The binder covers a patchwork of helix, strand and loop on an aromatic ring-cleaving dioxygenase from Pseudomonadota, a surface where arginines and glutamates lie among aromatic rings. It is a three-helix minibinder of 69 residues. Every structure and binding outcome here comes from computation rather than experiment.

Target: MHTAHRHRPGHSPWGQATASEPTPRPTSVRPGEATLPVTPRAYTDIKSYHAHIYFDEDSFEKAALLRRWAAERFPVELGNWNLEPRGPHVTPSFYFGFTNDLLPVLVPWLQLNSLGLTILIHPNTGDGRADHLYYALWVNRAQPVNAYNWPAPKPGEREPLEEVFPNVVPTVPLET

Starting binder: MTREEIKRELRKAMAPLNVEEVRLAAAGDAEGAAIVFTIIQILDAIETLTDVLGGETPEEYDMRRQGHR

Structure prediction before any mutation:
Amino acid sequence: MHTAHRHRPGHSPWGQATASEPTPRPTSVRPGEATLPVTPRAYTDIKSYHAHIYFDEDSFEKAALLRRWAAERFPVELGNWNLEPRGPHVTPSFYFGFTNDLLPVLVPWLQLNSLGLTILIHPNTGDGRADHLYYALWVNRAQPVNAYNWPAPKPGEREPLEEVFPNVVPTVPLET
Amino acid sequence: MTREEIKRELRKAMAPLNVEEVRLAAAGDAEGAAIVFTIIQILDAIETLTDVLGGETPEEYDMRRQGHR
């Protein structure tokens, strides 16, 4: 039995603990999806992105610096601090929401300015499970995301696409 | 307003407060930043309450992607 790495249980707003162990790996195919697709998905299914910045007690100051740097430079939606694990996130975090047009600049900028933090970058496509697991990009070492048990979209339905509300007005020009 | 519309408005209200928290912290106003952070936590709890009033259990909340924020 491997116990060399344990996550602290996360808590819902009611104090419910999240799993301390990774959930089983997802299959590549959900029930009813046994046939290989004939054509690729349209890239226009992506309506926005989230970037989640993960940290712990020892790296809080790095997270705070990155949060400030990005908010000063990019018209993002600046998410709340989560100083404890929340939802599928097994460590403390916050997020940026951003529109597709920021991807070519903000993503490379995060790669260079991660300060060694783990960052999850995912699209918003209306399939939250796939967004967090199959469509994920990672800066630095990936970590578990407890989304494996999230329900599939109902047949013929998709979850509403996550809106992004850019609320930041940049005050510092990007370094070039 | 629908429950989803109410949640959207709560999120829109929290967003500028997050920006203000950053500004206050950068200016060395730790007390101001802590007050703004506390207000955000209250609004977040109110957003969670809208899901409970809609019948969501704590287990459903933890499984839903909206908890990913």
């Amino acid at each position: 039995m491997h116990t060399a790495h344990r996550h602290r249980p996360g808590h819902s707003p009611w104090g419910q603990a999240t799993a301390s162990e990774p959930t089983p790996r997802p299959t590549s195919v959900r029930p009813g999806e046994a046939t290989l697709p004939v054509t690729p998905r349209a890239y226009t299914d992506i309506k926005s992105y989230h970037a989640h910045i993960y940290f712990d007690e020892d790296s809080f100051e790095k997270a705070a610096l990155l949060r400030r740097w990005a908010a000063e430079r990019f018209p993002v939606e600046l998410g709340n601090w989560n100083l404890e694990p929340r939802g599928p996130h097994v460590t403390p975090s916050f997020y940026f929401g951003f529109t597709n047009d920021l991807l070519p600049v903000l993503v490379p900028w995060l790669q260079l300015n991660s300060l060694g933090l783990t960052i999850l970058i995912h699209p918003n496509t209306g399939d939250g499970r796939a967004d967090h697991l199959y469509y994920a990009l990672w800066v630095n070492r990936a970590q578990p995301v407890n989304a494996y048990n999230w329900p599939a979209p109902k047949p013929g339905e998709r979850e509403p696409l996550e809106e992004v509300f850019p609320n930041v007005v940049p005050t510092v020009p990007l370094e070039t | 307003m629908t429950r989803e519309e109410i949640k959207r408005e709560l999120r829109k209200a929290m967003a500028p407060l997050n920006v203000e928290e950053v500004r206050l912290a950068a200016a060395g106003d730790a007390e101001g930043a802590a007050i703004v952070f506390t207000i955000i936590q209250i609004l977040d709890a109110i957003e969670t309450l809208t899901d409970v009033l809609g019948g969501e259990t704590p287990e459903e909340y933890d499984m839903r992607r909206q908890g990913h924020r």

Each variant is built on the template, the best design so far.

## Variant 1: E21Y

The predicted effect of E21Y on binding, judged against the template, is a large reduction. Binder Glu21, in helix 1, forms a salt bridge with target Arg67 and a hydrogen bond with target Trp81. Tyrosine is bulkier and uncharged, so it probably cannot serve both partners, and the variant has no reliable placement on the target.

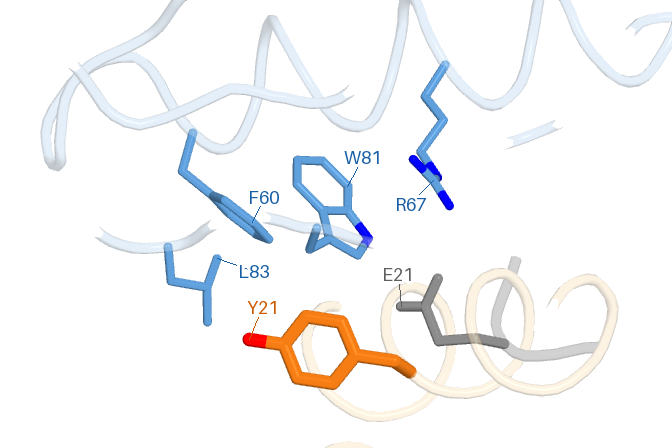
E21Y near target Arg67 and Trp81, with the old side chain gray, the new one orange and target residues blue. In every panel, a dashed line is a polar contact in that particular model; some don't hold up in repeat predictions, and the text doesn't count them.

## Variant 2: A15D/R69N

A15D/R69N likely makes the binder much looser than the template. Binder Ala15, in helix 1, sits against target Asn167 with a backbone hydrogen bond, whereas aspartate finds no lasting partner. At the binder's C-terminus, Asn69 keeps the contact with target Tyr95 but lacks the arginine's bonds to Glu162 and Asn82. The binder moves, and its Arg8 and Arg11 lose their salt bridges. Either replacement could be responsible.

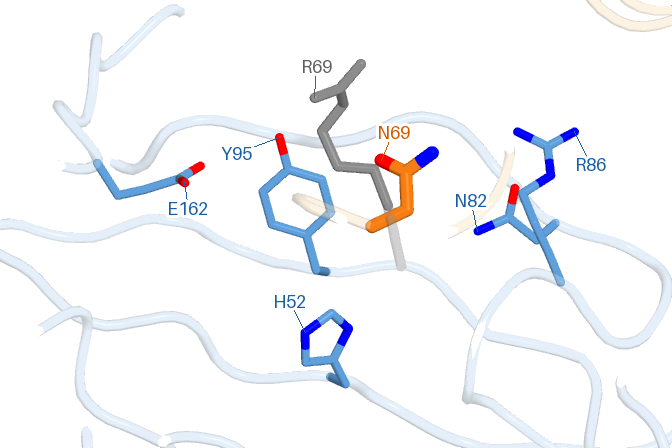
R69N with target Asn82, Tyr95 and Glu162.

## Variant 3: D44E

Upon D44E, the complex is predicted to form far less readily. Binder Asp44, in helix 2, pairs with target Arg86. Glutamate keeps the charge, yet no dependable complex emerges, suggesting that one extra methylene spoils the fit.

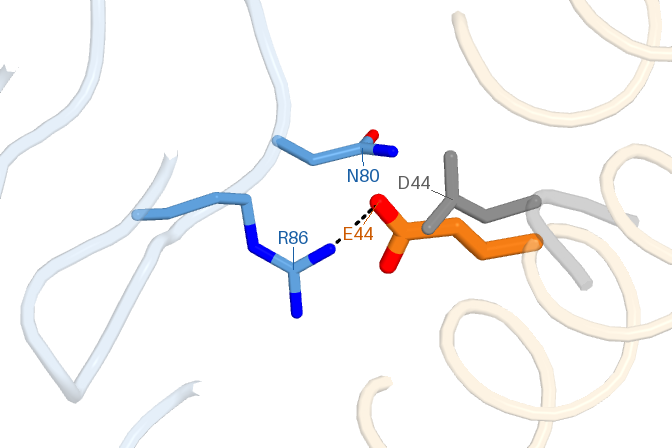
D44E beside target Asn80 and Arg86.

## Variant 4: R64K

The modelled effect of R64K on binding is neutral. Neither side chain at this helix 3 position engages the target consistently, which probably explains the tolerance. The template stays.

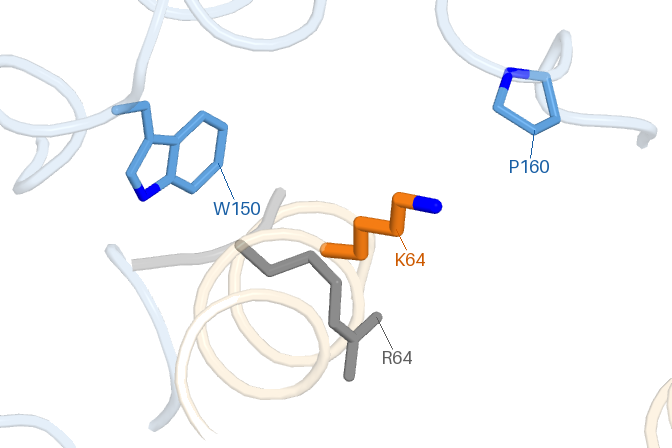
R64K with target Trp150 and Pro160.

## Variant 5: P16A/H68R

P16A/H68R likely leaves the binder neither tighter nor looser than the template. Binder position 16, in helix 1, only grazes target Asn167 with either residue. In helix 3, binder His68 rests against target His50 and makes a backbone hydrogen bond to His89. Arginine trades that bond for a hydrogen bond to target Tyr95 and a salt bridge to Glu162, apparently an even exchange. The pair is not kept.

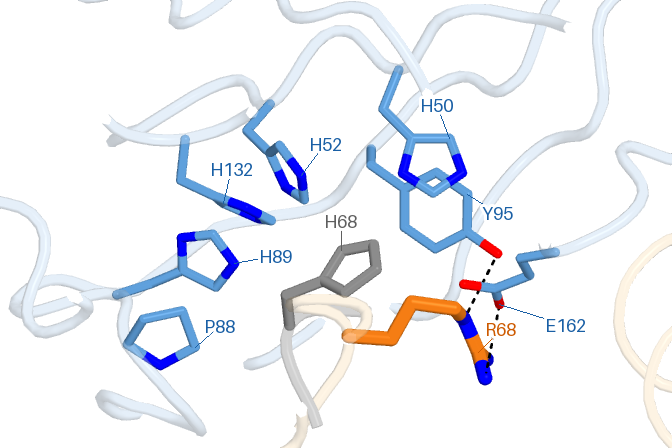
H68R among target His50, His89, Tyr95 and Glu162.

## Variant 6: R8A

Upon R8A, the complex is expected to form less readily. Binder Arg8, in helix 1, pairs with target Glu163 and lies against Phe165; alanine reaches neither. The binder repositions, and its Arg11 and Lys12 also leave Phe165, so the long side chain seems to help seat this end of the helix.

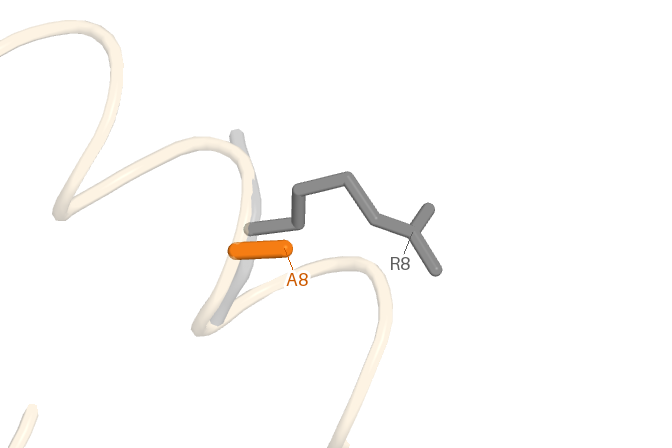
R8A, with the old binder overlaid on the new pose and no target residue near enough to draw.

## Variant 7: R11K/H68R

The computed effect of R11K/H68R on binding is a large reduction, with no credible docking arrangement. In the template, binder Arg11, in helix 1, pairs with target Glu162 and leans on Phe165, while binder His68 meets target His50 and His89. Lysine lacks arginine's flat guanidinium group, which suits both a carboxylate and a ring. Since variant 5 tolerates H68R, R11K is the likelier cause, though it is not tested alone.

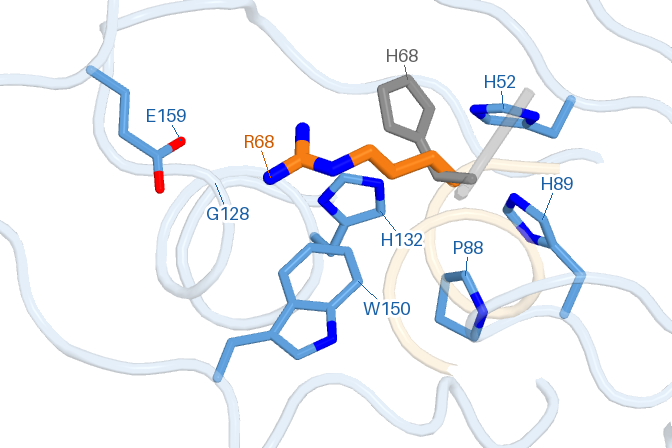
H68R overlaid on the earlier design's pose, near target His89, His132 and Trp150.

## Variant 8: M14Q/I40L

M14Q/I40L likely makes the binder much looser than the template. Both positions lie near target Asn80. Binder Met14, in helix 1, only brushes it, and glutamine adds a hydrogen bond. In helix 2, binder Ile40 presses against it, and leucine loses that contact. The salt bridges from binder Arg8 and Arg11 also disappear. The new bond evidently does not compensate, but the two replacements cannot be separated.

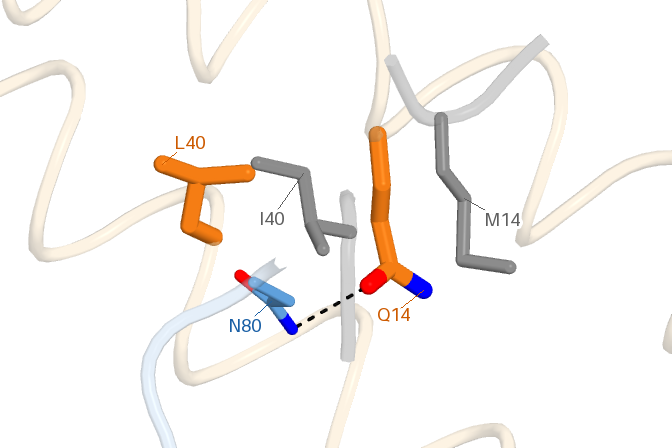
M14Q/I40L around target Asn80.

## Variant 9: P16A/E21Y

Upon P16A/E21Y, the complex is predicted to form less readily. Binder Ala16 and Tyr21 both lack stable target contacts, so the bonds to target Arg67 and Trp81 are gone. The binder slides, and its Asn18 leaves target Arg67 and Leu78 for Asn167. This fits variant 1 in suggesting a need for Glu21, although the contacts do not explain the milder loss.

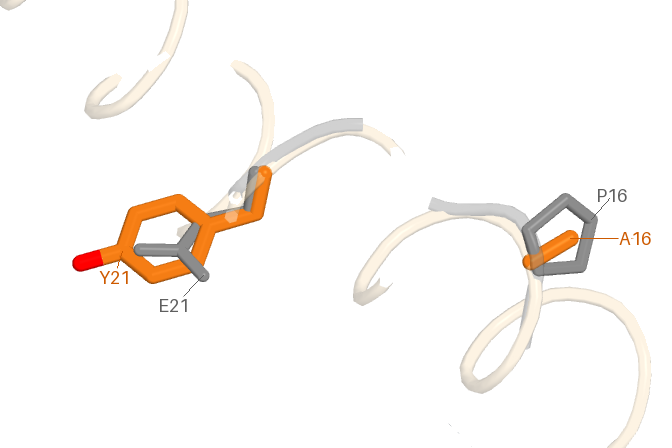
P16A/E21Y, with the old binder superposed on the new pose and no target residue within drawing range.

## Variant 10: H68T

The predicted effect of H68T on binding is neutral. Binder Thr68 touches target Glu162 instead of His50 and His89, and the binder settles differently. The histidine's contacts appear dispensable, and the template is unchanged.

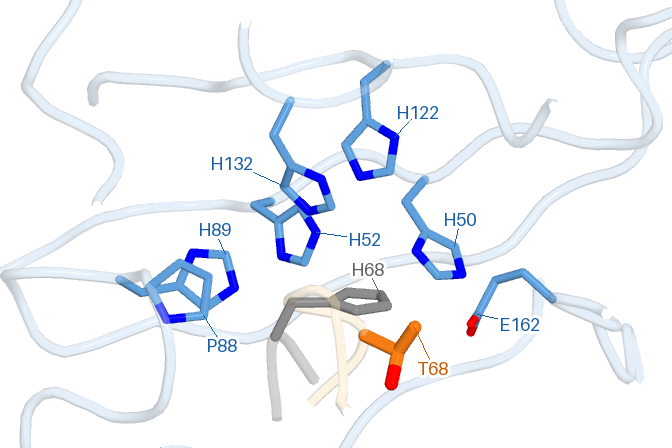
H68T with target His50, His89 and Glu162.

## Variant 11: M14D

M14D likely makes the binder far looser than the template. Binder Met14 has only marginal contact with target Asn80, yet aspartate leaves no trustworthy model of the complex. Lost target contacts cannot explain this. Together with variant 8, it hints that a polar side chain here disturbs the binder's own packing.

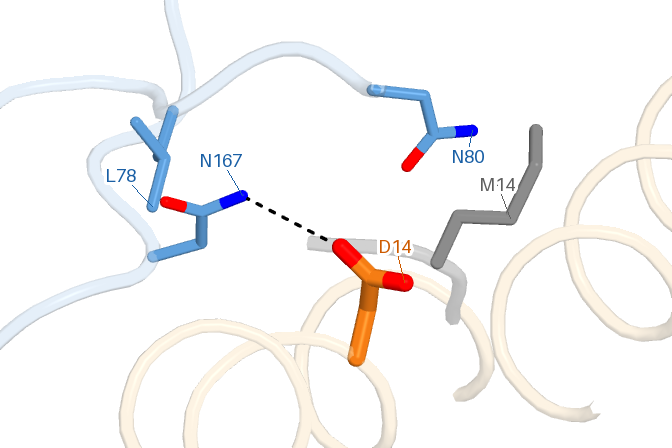
M14D near target Leu78, Asn80 and Asn167.

## Variant 12: Y61S

Upon Y61S, the complex is predicted to form more readily. Binder Tyr61, in helix 3, lies against target Ser12, Pro13 and Trp14, and serine gives up all three. The binder adopts a new position, where its Asp62 pairs with target Arg86 and its Met63 meets Gly87 and Pro88. Removing the ring plausibly frees helix 3 to settle against this loop. The variant becomes the template.

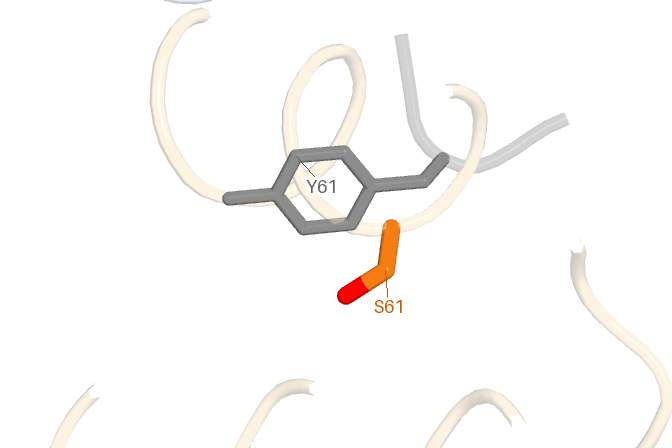
Y61S, with the old binder laid over the new pose and no target residue close enough to show.

## Variant 13: P16A/H68R

The modelled effect of P16A/H68R on binding, judged against the new template, is an improvement. Binder His68 now rests on target Trp150; arginine instead hydrogen-bonds to the backbone of target Pro160 and lies along Glu162. Binder Ala16 skims target Asn167 and may regularize helix 1 by restoring a backbone amide hydrogen. Binder Asn18 gains a hydrogen bond to the backbone of target Gly79, while binder Met63 leaves Gly87 and Pro88.

Neither replacement can be credited alone. The same pair is neutral in variant 5, so its value appears to depend on Ser61. Both are carried forward.

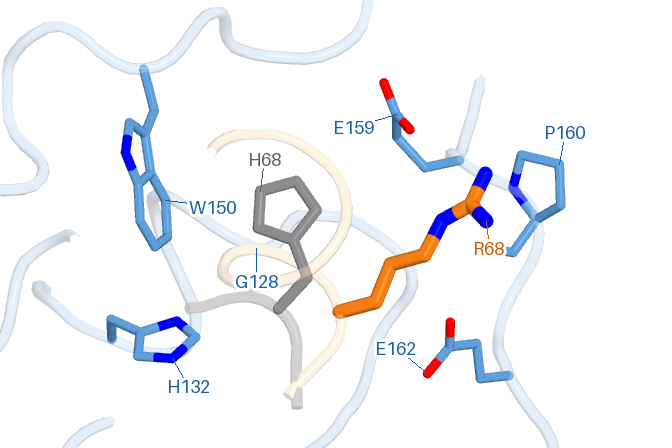
H68R with target Trp150, Pro160 and Glu162.

## Variant 14: R8Q

R8Q likely makes the binder neither tighter nor looser. In this template, binder Arg8 is only just in contact with target Glu163, and glutamine lies against target Phe165. Unlike alanine in variant 6, it may be long enough to hold the site, or the position may now matter less. Arg8 stays.

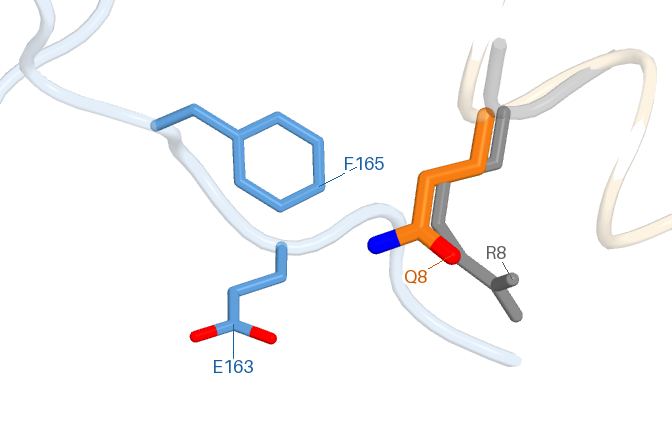
R8Q beside target Glu163 and Phe165.

## Variant 15: A16V/Q66W

Upon A16V/Q66W, the complex is expected to form about as readily. Binder Val16 remains at the fringe of target Asn167. In helix 3, binder Gln66 touches target Pro88 and Trp150, whereas tryptophan spreads across His52, Asn82, Tyr95 and the Arg86–His89 loop. Binder Ala15 meanwhile loses its hydrogen bond to target Asn167, which may offset the broader contact. Neither replacement is kept.

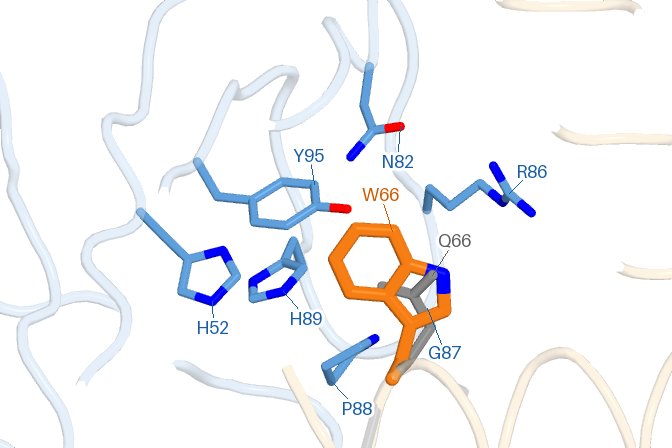
Q66W among target His52, Arg86, Pro88, His89 and Tyr95.

## The final design

The best design is variant 13, carrying P16A/Y61S/H68R. Its interface is modelled with confidence, and its predicted binding is far better than at the start.

Final binder: MTREEIKRELRKAMAALNVEEVRLAAAGDAEGAAIVFTIIQILDAIETLTDVLGGETPEESDMRRQGRR

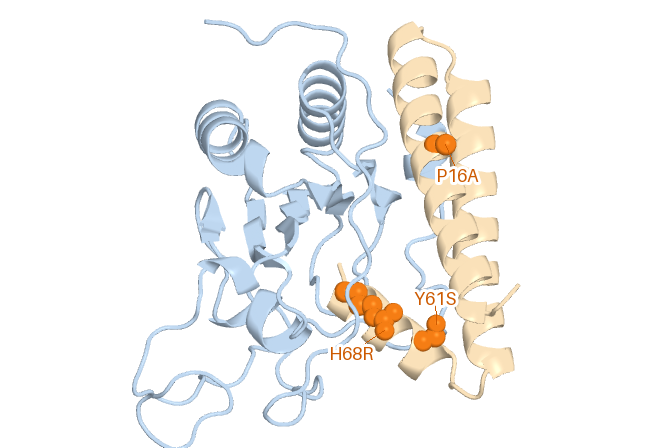
The final complex, with the target pale blue, the binder pale orange and side chains that differ from the start as orange spheres.

## What the predictions favor

The predictions favor charges matched in both sign and shape: binder Glu21 for target Arg67 and Trp81, the short Asp44 for target Arg86, and probably Arg11 for target Glu162 and Phe165. Binder Asn18 supplies hydrogen bonds around target Leu78–Asn80, and Phe37 covers target Trp81 and Leu83, though neither is varied. Binder Met14 seems worth keeping, as, less certainly, do Ala15, Ile40 and Arg69.

In helix 3, the models prefer a small serine at 61, accompanied by the Ala16/Arg68 pair, with binder Asp62 also engaging target Arg86. Binder position 64 accepts lysine, and position 8 glutamine.

The predictions argue against tyrosine at binder position 21, glutamate at 44, aspartate at 14 and, at least in the starting design, alanine at 8. Neither a conserved charge nor broader contact ensures better predicted binding on this surface.